Student: The target is a peptidylprolyl isomerase from Dictyostelium, and the binder is an antibody Fv, numbered sequentially along each chain.

Target: MIGIVSKLIRQGTGKQALKGNLVTVHYTGKLDNNEGKKFDSSRDRSTPFSFVLGNSQVIKGWDEGVLNKKEGDLIELTIPPEFGYGNRAIGPIPAGSTLFFEVELLKVDQK

Starting design: VH: QVQLVESGGGLVKPGGSLRLSCAASGFTISSYDFTWIRQAPGQGLEWVSYIDRWNGATYYADSVKGRFTISRDNAKNSLFLQMNSLRVEDTAVYYCARHRYLIPNIVWGQGTTVTVSS VL: DIQMTQSPSSLSASVGDRVTITCRASQSIDDYLNWYQQKPGKAPKLLIYAAKNLESGVPSRFSGSGSGTDFTLTISSLQPEDFATYYCQQDYSGTYLTFGQGTRLEIK

Predicted complex (target, then binder):
């Protein structure tokens, strides 16, 4: 399979997210594609999610998909299983799932 | 600062009950899975219980199934372990831990000691 | 259930030595393997996550390798503060955790 598929939905104008930066996002995850079953959303909790980019703190598809994006970007990521959870079943995510994420990059903190 | 603080340990007779608490600060528990892990004196680490963030599904080690109940209270930002029908072999330090899902660090508390003795 | 077997159970080594500790899973767990260090009276400390990734603040003398069923923790040049018990732990299940039995590292 080819790698992740990224689509820019809204272009931001802020800092570019680089490896090692602390990034803060809102996200919504669905199975397969944007019309798929939602399994998780930080928006449902009203609590943004932060991680250190490029440090394997999140699934590989996120590390690759958020890299070089700008503060304010809204992106859609389609992540094949090998860039997601592979053959592992995780909560509502079946083994071998393709994952879809809408990701809004809220903040980039260079450290 | 991200922190977990366990409380509620103590000395209890066999057959008794205790309720352990795990208060979280610096983050909101609704975004994470949690687990209880214990360590008997001089022994290795033993998984006890797990609660997921999606629908609150709970899972237990066979050694405690039917006797222990894990729960969460998002409004109090706290987790609990209700321990009933305690046995001498339940004597251990009990740790609450935030499980890694999308966050790199598993966060452990400092532990609370449970001693079951007649 | 996924079983984790560590080897050796205990190990004595000198400052400056290269130390390896192995962990074997009873089934493939891909790279969902963590390594912890625990000193007496303290909570376990995460060293390595996802088989090979160093946790922030962990010295570079620690490294992890492996995937599938066989995993290795290596300390390239043993230091006095590395005296501890080391545990591997699978994170593949998503509904339960399994720890290895531990490896006690003693410094001569």
């Amino acid at each position: 399979m080819i790698g992740i598929v990224s689509k820019l939905i809204r272009q931001g104008t802020g800092k570019q997210a680089l490896k090692g930066n602390l990034v803060t996002v809102h996200y919504t995850g669905k199975l397969d594609n944007n019309e798929g079953k939602k399994f998780d959303s930080s928006r449902d909790r009203s609590t943004p999610f932060s991680f250190v980019l490029g440090n394997s703190q999140v699934i590989k598809g996120w590390d690759e998909g958020v890299l070089n994006k700008k503060e304010g970007d809204l992106i859609e990521l389609t992540i094949p299983p090998e860039f997601g959870y592979g053959n592992r079943a995780i909560g509502p995510i079946p083994a071998g799932s393709t994952l879809f994420f809408e990701v809004e990059l809220l903040k980039v903190d260079q450290k | 600062q991200v922190q977990l603080v366990e409380s509620g340990g103590g000395l209890v007779k066999p057959g008794g009950s205790l309720r352990l608490s795990c208060a979280a600060s610096g983050f909101t528990i609704s975004s994470y899975d949690f687990t209880w892990i214990r360590q008997a004196p001089g022994q290795g680490l033993e998984w006890v219980s797990y609660i997921d963030r999606w629908n609150g599904a709970t899972y237990y080690a066979d050694s405690v199934k039917g006797r222990f109940t894990i729960s969460r209270d998002n409004a109090k930002n706290s987790l609990f372990l209700q321990m009933n029908s305690l046995r001498v072999e339940d004597t251990a330090v009990y740790y609450c831990a935030r499980h890694r899902y999308l966050i790199p660090n598993i966060v452990w508390g400092q532990g609370t000691t449970v001693t079951v003795s007649s | 259930d996924i079983q984790m077997t560590q080897s050796p159970s205990s190990l004595s080594a000198s400052v400056g030595d290269r130390v390896t500790i192995t962990c074997r899973a009873s089934q493939s767990i891909d790279d969902y393997l963590n390594w912890y260090q625990q000193k007496p009276g303290k909570a376990p400390k995460l060293l390595i996550y996802a088989a090979k990734n160093l946790e922030s603040g962990v010295p570079s003398r620690f490294s992890g390798s492996g995937s599938g069923t066989d995993f290795t923790l290596t300390i390239s040049s043993l230091q006095p503060e590395d005296f501890a018990t080391y545990y591997c732990q699978q994170d593949y299940s998503g509904t339960y955790l399994t720890f290895g039995q531990g490896t006690r590292l003693e410094i001569k």

How does the antibody sit?

Tutor: Every structure and verdict here comes from computation, and nothing is measured. I mark antibody residues heavy or light; the rest are the target's. In CDR-H3, heavy Tyr101 lies against Tyr85 and Ile90, while heavy Leu102 and Ile103 meet Phe49. Heavy Trp54 covers the Ile90–Pro92 loop, heavy Arg53 forms a salt bridge with Asp40, and heavy Ser31 hydrogen-bonds to Arg45. Light Tyr32, Asp91 and Tyr92 gather around Arg88, and light Tyr49 reaches the backbone of Asn55.

Student: Is the light Tyr92→Met variant better, worse or a tie?

Tutor: A predicted tie. Methionine keeps this CDR-L3 position's contact with Arg88 and adds Asn87, while light Tyr32 loses its hydrogen bond to Arg88 and heavy Ser31 its packing against Arg45. A ring seems dispensable here. The starting design remains the current lead.

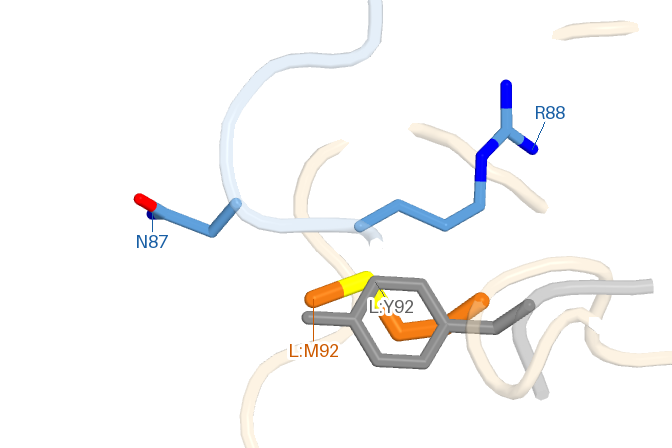
Light Tyr92→Met beside Asn87 and Arg88, with the old side chain gray, the new one orange and target residues blue. Here and below, any dashes link polar atoms that lie close in one sampled model; a bond that most other predictions lack is treated as absent in the text.

Student: What does heavy Ser30→Arg do to binding?

Tutor: It leaves predicted binding about unchanged. The CDR-H1 serine only grazes Arg45. Arginine lies against it, but brings positive charges together, which may cancel the benefit. Heavy Trp54 also loses its hydrogen bond to the Phe39 backbone.

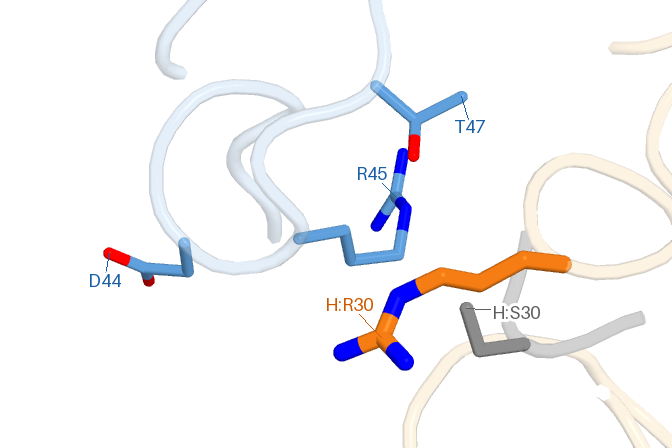
Heavy Ser30→Arg with Asp44, Arg45 and Thr47.

Student: Is light Tyr32→Ala likely to make the antibody stickier?

Tutor: No, likely unchanged. This CDR-L1 tyrosine rests against Arg88 and hydrogen-bonds to it, whereas alanine hardly reaches it. Those interactions apparently contribute little in this design.

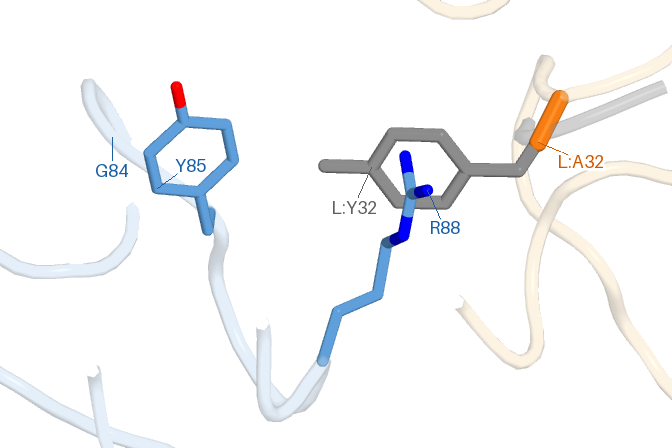
Light Tyr32→Ala with Gly84, Tyr85 and Arg88.

Student: With heavy Trp54→Asn/light Tyr92→Asp/light Ser93→Ile, is binding tightened or loosened?

Tutor: Loosened, by the prediction, and no reliable pose emerges. The variant removes the CDR-H2 tryptophan from the Ile90–Pro92 loop and the tyrosine from Arg88, and replaces a serine that merely brushes Ala89. Losing aromatic surface could matter, but no single substitution can be blamed.

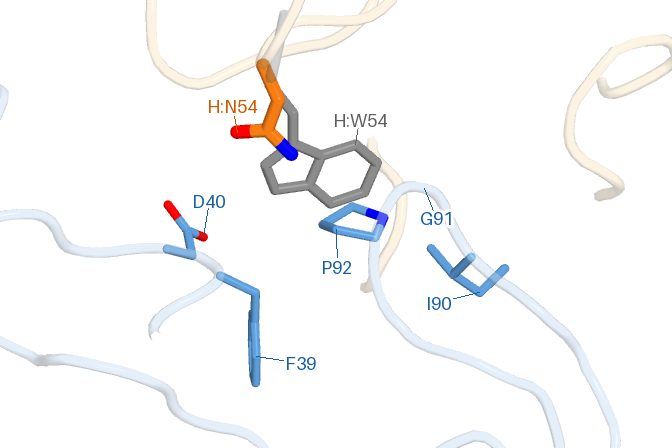
Heavy Trp54→Asn, laid onto the earlier design's pose, with Phe39, Asp40 and Ile90–Pro92.

Student: Does heavy Ser31→Arg push affinity up or down?

Tutor: Predicted affinity goes down. The CDR-H1 serine hydrogen-bonds to Arg45, and with arginine the model cannot place the antibody with confidence. A long, positive side chain probably suits that positive neighbor poorly.

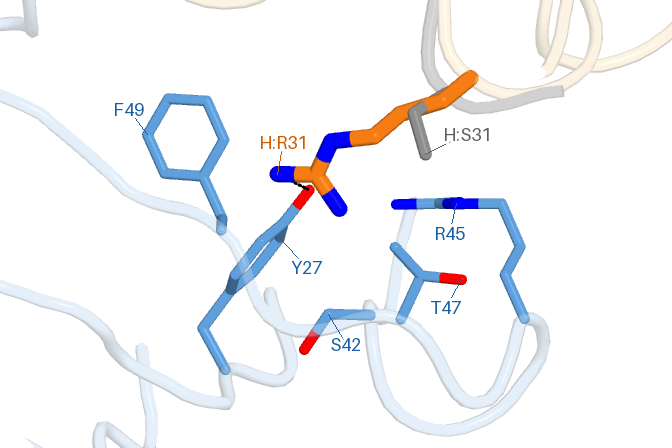
Heavy Ser31→Arg with Ser42, Arg45, Thr47 and Phe49.

Student: Would heavy Arg100→His/Ile103→Glu/Pro104→Leu help or hurt?

Tutor: It is predicted to help, and becomes the current lead. In CDR-H3, heavy Arg100 and Pro104 make no lasting target contact. Now the histidine meets Phe49, the glutamate keeps isoleucine's contact with that ring, and the leucine lies along Ser56, Gln57 and Val58. Unlike proline, leucine has a backbone NH to offer, and its backbone hydrogen-bonds with that of Gln57. Heavy Tyr101 also gains Phe39, Ile93 and a hydrogen bond to Tyr85. The loop seems better seated, though the credit belongs to the whole set.

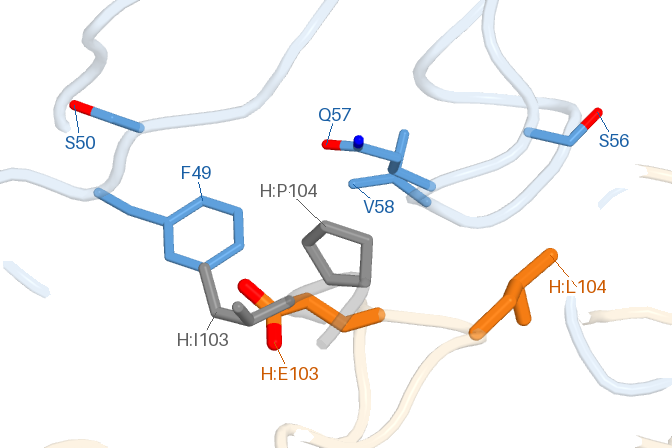
Heavy Ile103→Glu/Pro104→Leu with Phe49, Ser56, Gln57 and Val58.

Student: How would you tag heavy Ser31→Asp: better, worse or tie?

Tutor: Far better, in the prediction. The hydrogen bond to Arg45 becomes a salt bridge, with the aspartate nestled against the arginine, and heavy Tyr101 picks up contact with Ile90. Given the setback with arginine at this position, complementary charge is the likely explanation. This is now the current lead.

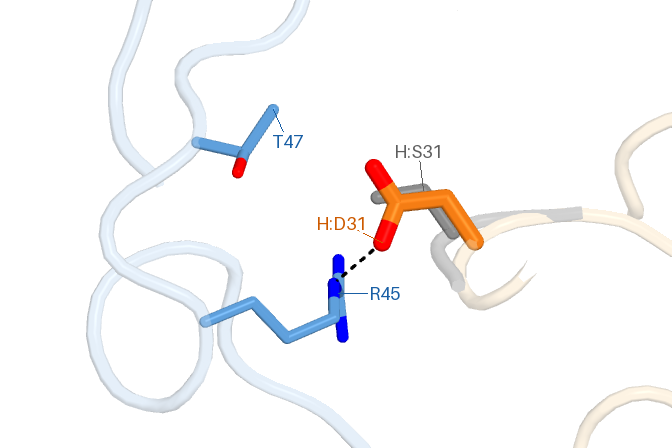
Heavy Ser31→Asp with Arg45 and Thr47.

Student: Explain what heavy Tyr101→Pro does to binding.

Tutor: It severely impairs predicted binding, leaving no trustworthy pose. In the current lead, the tyrosine fits among Phe39, Asp40, Tyr85, Ile90 and Ile93, hydrogen-bonding to Asp40 and, through its backbone, to Tyr85. Proline has neither the ring's reach nor its hydroxyl, and may also distort CDR-H3.

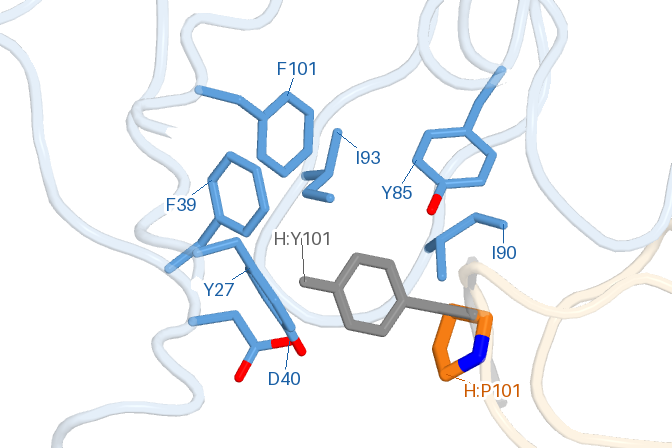
Heavy Tyr101→Pro with Phe39, Asp40, Tyr85, Ile90 and Ile93.

Student: Would heavy Trp54→Tyr make it stickier?

Tutor: No, likely much less sticky. Tryptophan spans Phe39, Asp40, Gly91 and Pro92, and the tyrosine variant has no dependable pose. Although the swap looks conservative, a single ring may be too small to bridge the target's strand and loop.

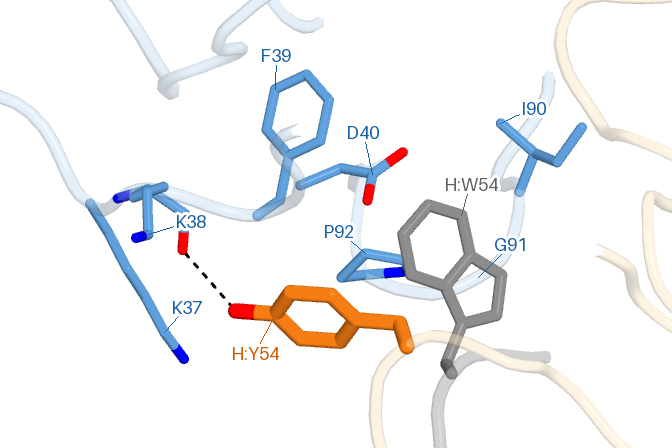
Heavy Trp54→Tyr with Phe39, Asp40, Gly91 and Pro92.

Student: Does heavy Asp31→Tyr tighten or loosen binding?

Tutor: It loosens it greatly, by the look of the model. Tyrosine touches more of the target, reaching Tyr27, Ser42 and Phe49 as well as Arg45, but gives up the salt bridge. Heavy Leu102 also loses Ile59, and light Asn53 its hydrogen bond to Ser56. Extra surface apparently cannot replace the charge pair.

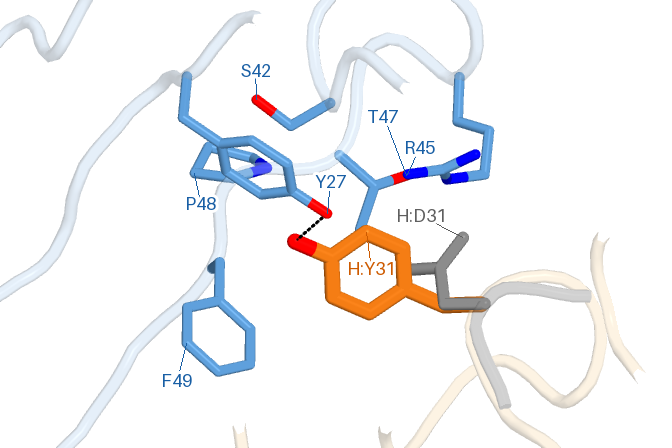
Heavy Asp31→Tyr with Tyr27, Ser42, Arg45 and Phe49.

Student: I'd welcome your opinion on which way light Tyr32→Val/Gly94→Leu pushes affinity.

Tutor: Neither direction, according to the prediction. Valine maintains the tyrosine's contact with Arg88. In CDR-L3, the glycine only skims Arg88, while the leucine reaches Ile90. That added hydrophobic contact brings the pair no net gain, so neither is kept.

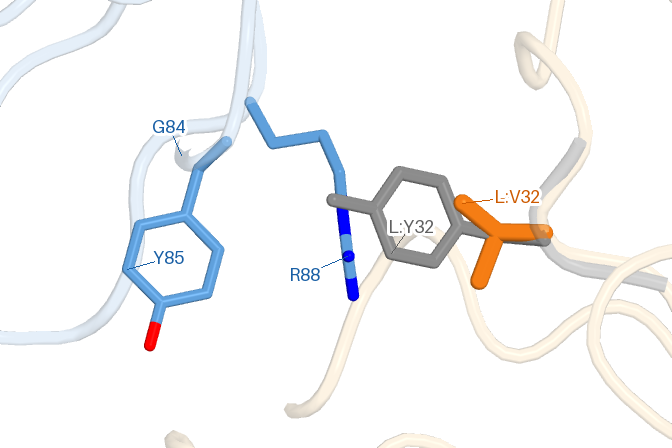
Light Tyr32→Val with Gly84, Tyr85 and Arg88.

Student: Does light Tyr32→Trp help or hurt the interaction?

Tutor: It helps in the model, and takes over as the current lead. Tryptophan keeps Arg88 and extends to Tyr85. Light Tyr49 gains a hydrogen bond to the Ser56 backbone, while heavy Tyr101 loses Ile90. Since the alanine and valine variants tie with tyrosine, the benefit plausibly comes from the larger ring reaching surface that the others miss.

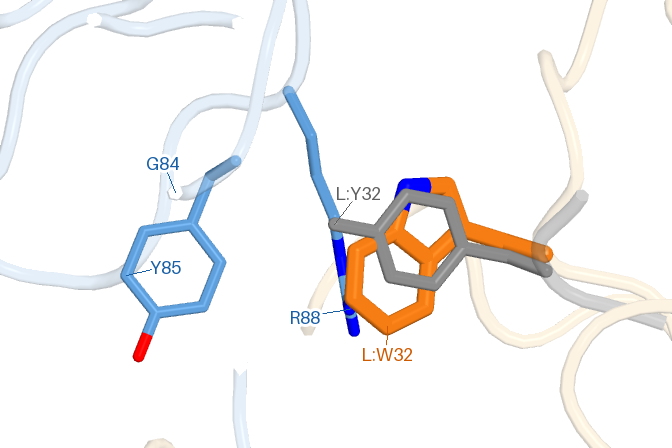
Light Tyr32→Trp with Gly84, Tyr85 and Arg88.

Student: Better, worse or tie for heavy Arg53→Trp/Trp54→Tyr?

Tutor: Far worse, as computed. Heavy Arg53 sits near the like-charged Arg45 but forms a salt bridge with Asp40; tryptophan trades both for packing against Asp40 and Pro92. Next door, the tyrosine holds only Pro92, giving up Phe39, Asp40 and Gly91. Either loss could contribute.

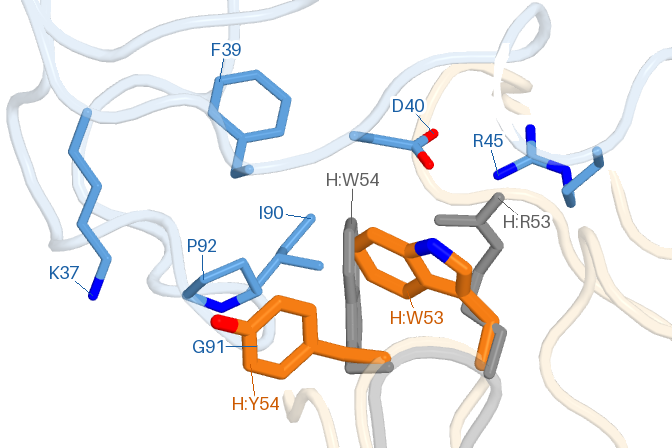
Heavy Arg53→Trp/Trp54→Tyr with Phe39, Asp40, Arg45 and Pro92.

Student: What does heavy Trp54→Tyr alone do to the current lead?

Tutor: It sharply impairs predicted binding. This time there is a pose, in which tyrosine retains only Pro92 of the tryptophan's partners. Heavy Tyr101 regains Ile90, but heavy Leu102 loses Ile59. This supports the need for tryptophan's breadth. Because this substitution is so costly alone, the previous variant says little about heavy Arg53.

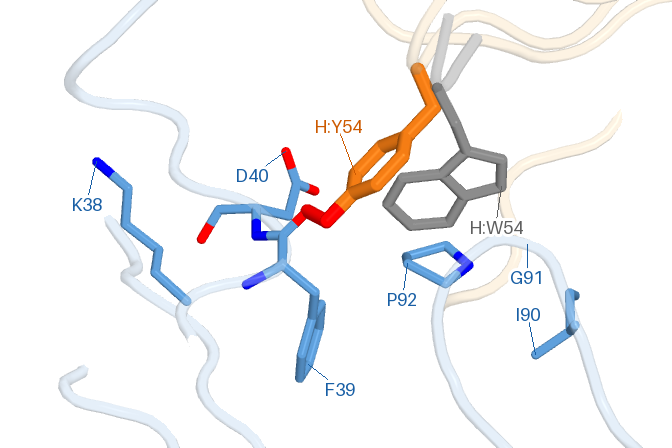
Heavy Trp54→Tyr with Phe39, Asp40, Ile90, Gly91 and Pro92.

Student: Is heavy Asn105→Lys/light Tyr92→Phe likely to be stickier?

Tutor: Yes, likely stickier, and it becomes the current lead. The CDR-H3 asparagine scarcely meets Gln57, and the lysine has no stable target contact. Light Tyr92 by now hydrogen-bonds to the Asn87 backbone and to Arg88; phenylalanine drops those bonds and rests against both residues. Light Asp30 moves in, hydrogen-bonding to Asn87's side chain and backbone, while light Asn53 loses its packing against Ser56. Removing the hydroxyl may make room for that aspartate, but the two substitutions cannot be separated.

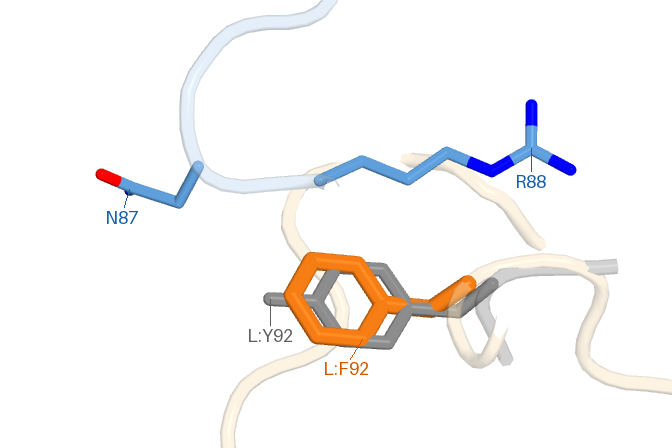
Light Tyr92→Phe with Asn87 and Arg88.

Student: With light Tyr49→Met, is binding tighter or looser?

Tutor: Seemingly neither, in the model. This framework tyrosine lies against Ser56 and hydrogen-bonds to the backbones of Asn55 and Ser56, while methionine makes only glancing contact. Light Asn53 settles back against Ser56, and heavy Leu104 loses Ile59. The tyrosine's hydrogen bonds appear dispensable.

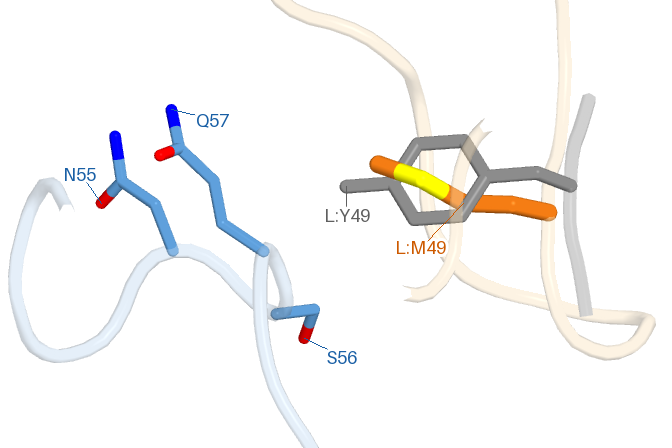
Light Tyr49→Met with Asn55, Ser56 and Gln57.

Student: And does light Tyr49→Ser move affinity up or down?

Tutor: Down, it is predicted. Serine also loses those hydrogen bonds and hardly reaches Ser56, and light Asn53 again fills in. Target contacts do not explain the difference from methionine. Perhaps a bulky side chain here supports the antibody's neighboring loops.

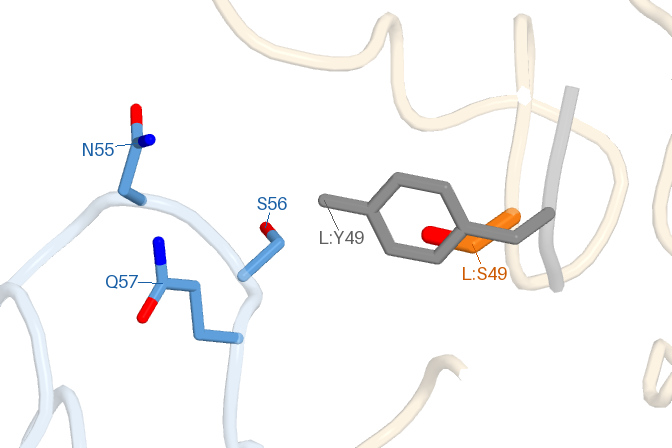
Light Tyr49→Ser with Asn55, Ser56 and Gln57.

Student: Would heavy Leu102→Ser help or hurt?

Tutor: It is expected to hurt badly. The CDR-H3 leucine sits in a hydrophobic pocket of Tyr27, Phe49, Ile59, Trp62 and Phe101, its backbone hydrogen-bonded to that of Ile59. Serine loses that bond and only brushes its surroundings, and light Asp30 loses its side-chain contacts with Asn87. A small polar residue presumably leaves the pocket unfilled.

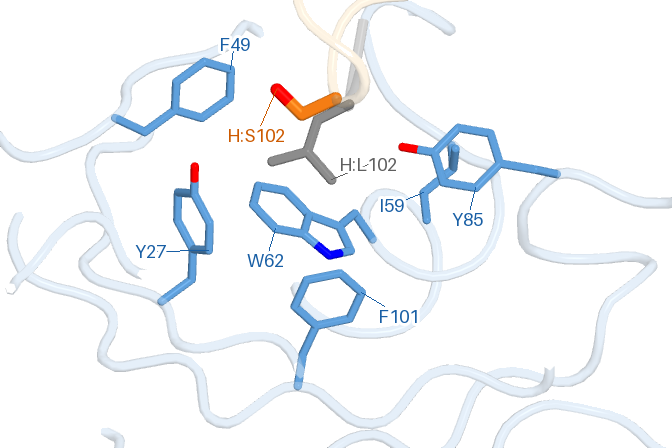
Heavy Leu102→Ser with Tyr27, Phe49, Ile59, Trp62 and Phe101.

Student: Which design comes out best overall?

Tutor: The current lead, carrying heavy Ser31→Asp/Arg100→His/Ile103→Glu/Pro104→Leu/Asn105→Lys and light Tyr32→Trp/Tyr92→Phe. It is predicted to bind far better than the start, with a confidently modelled interface.

Final design: VH: QVQLVESGGGLVKPGGSLRLSCAASGFTISDYDFTWIRQAPGQGLEWVSYIDRWNGATYYADSVKGRFTISRDNAKNSLFLQMNSLRVEDTAVYYCARHHYLELKIVWGQGTTVTVSS VL: DIQMTQSPSSLSASVGDRVTITCRASQSIDDWLNWYQQKPGKAPKLLIYAAKNLESGVPSRFSGSGSGTDFTLTISSLQPEDFATYYCQQDFSGTYLTFGQGTRLEIK

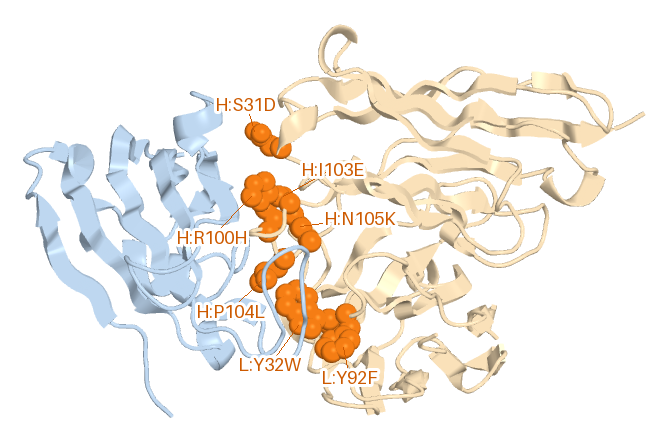
The final complex, with the target pale blue, the antibody pale orange and side chains that differ from the start as orange spheres.

Student: So what does this target want from a binder?

Tutor: The predictions favor a CDR-H3 that fills the hydrophobic center, with leucine at heavy 102 in the Trp62 pocket and tyrosine at heavy 101 between Phe39, Asp40 and Tyr85. Around these, they favor tryptophan at heavy 54 to span Phe39 and Pro92, a negative charge at heavy 31 facing Arg45, and a large aromatic at light 32 reaching Tyr85 and Arg88.

Heavy His100, Glu103 and Leu104, lying along Phe49 and the Ser56–Ile59 loop, are favored as a set, as is light Phe92 with heavy Lys105. Light 49 seems to need bulk more than hydrogen bonds.

The predictions argue against arginine or tyrosine at heavy 31, a smaller ring at heavy 54, proline at heavy 101, and serine at heavy 102 or light 49. They also discourage adding surface at the expense of the salt bridge to Arg45.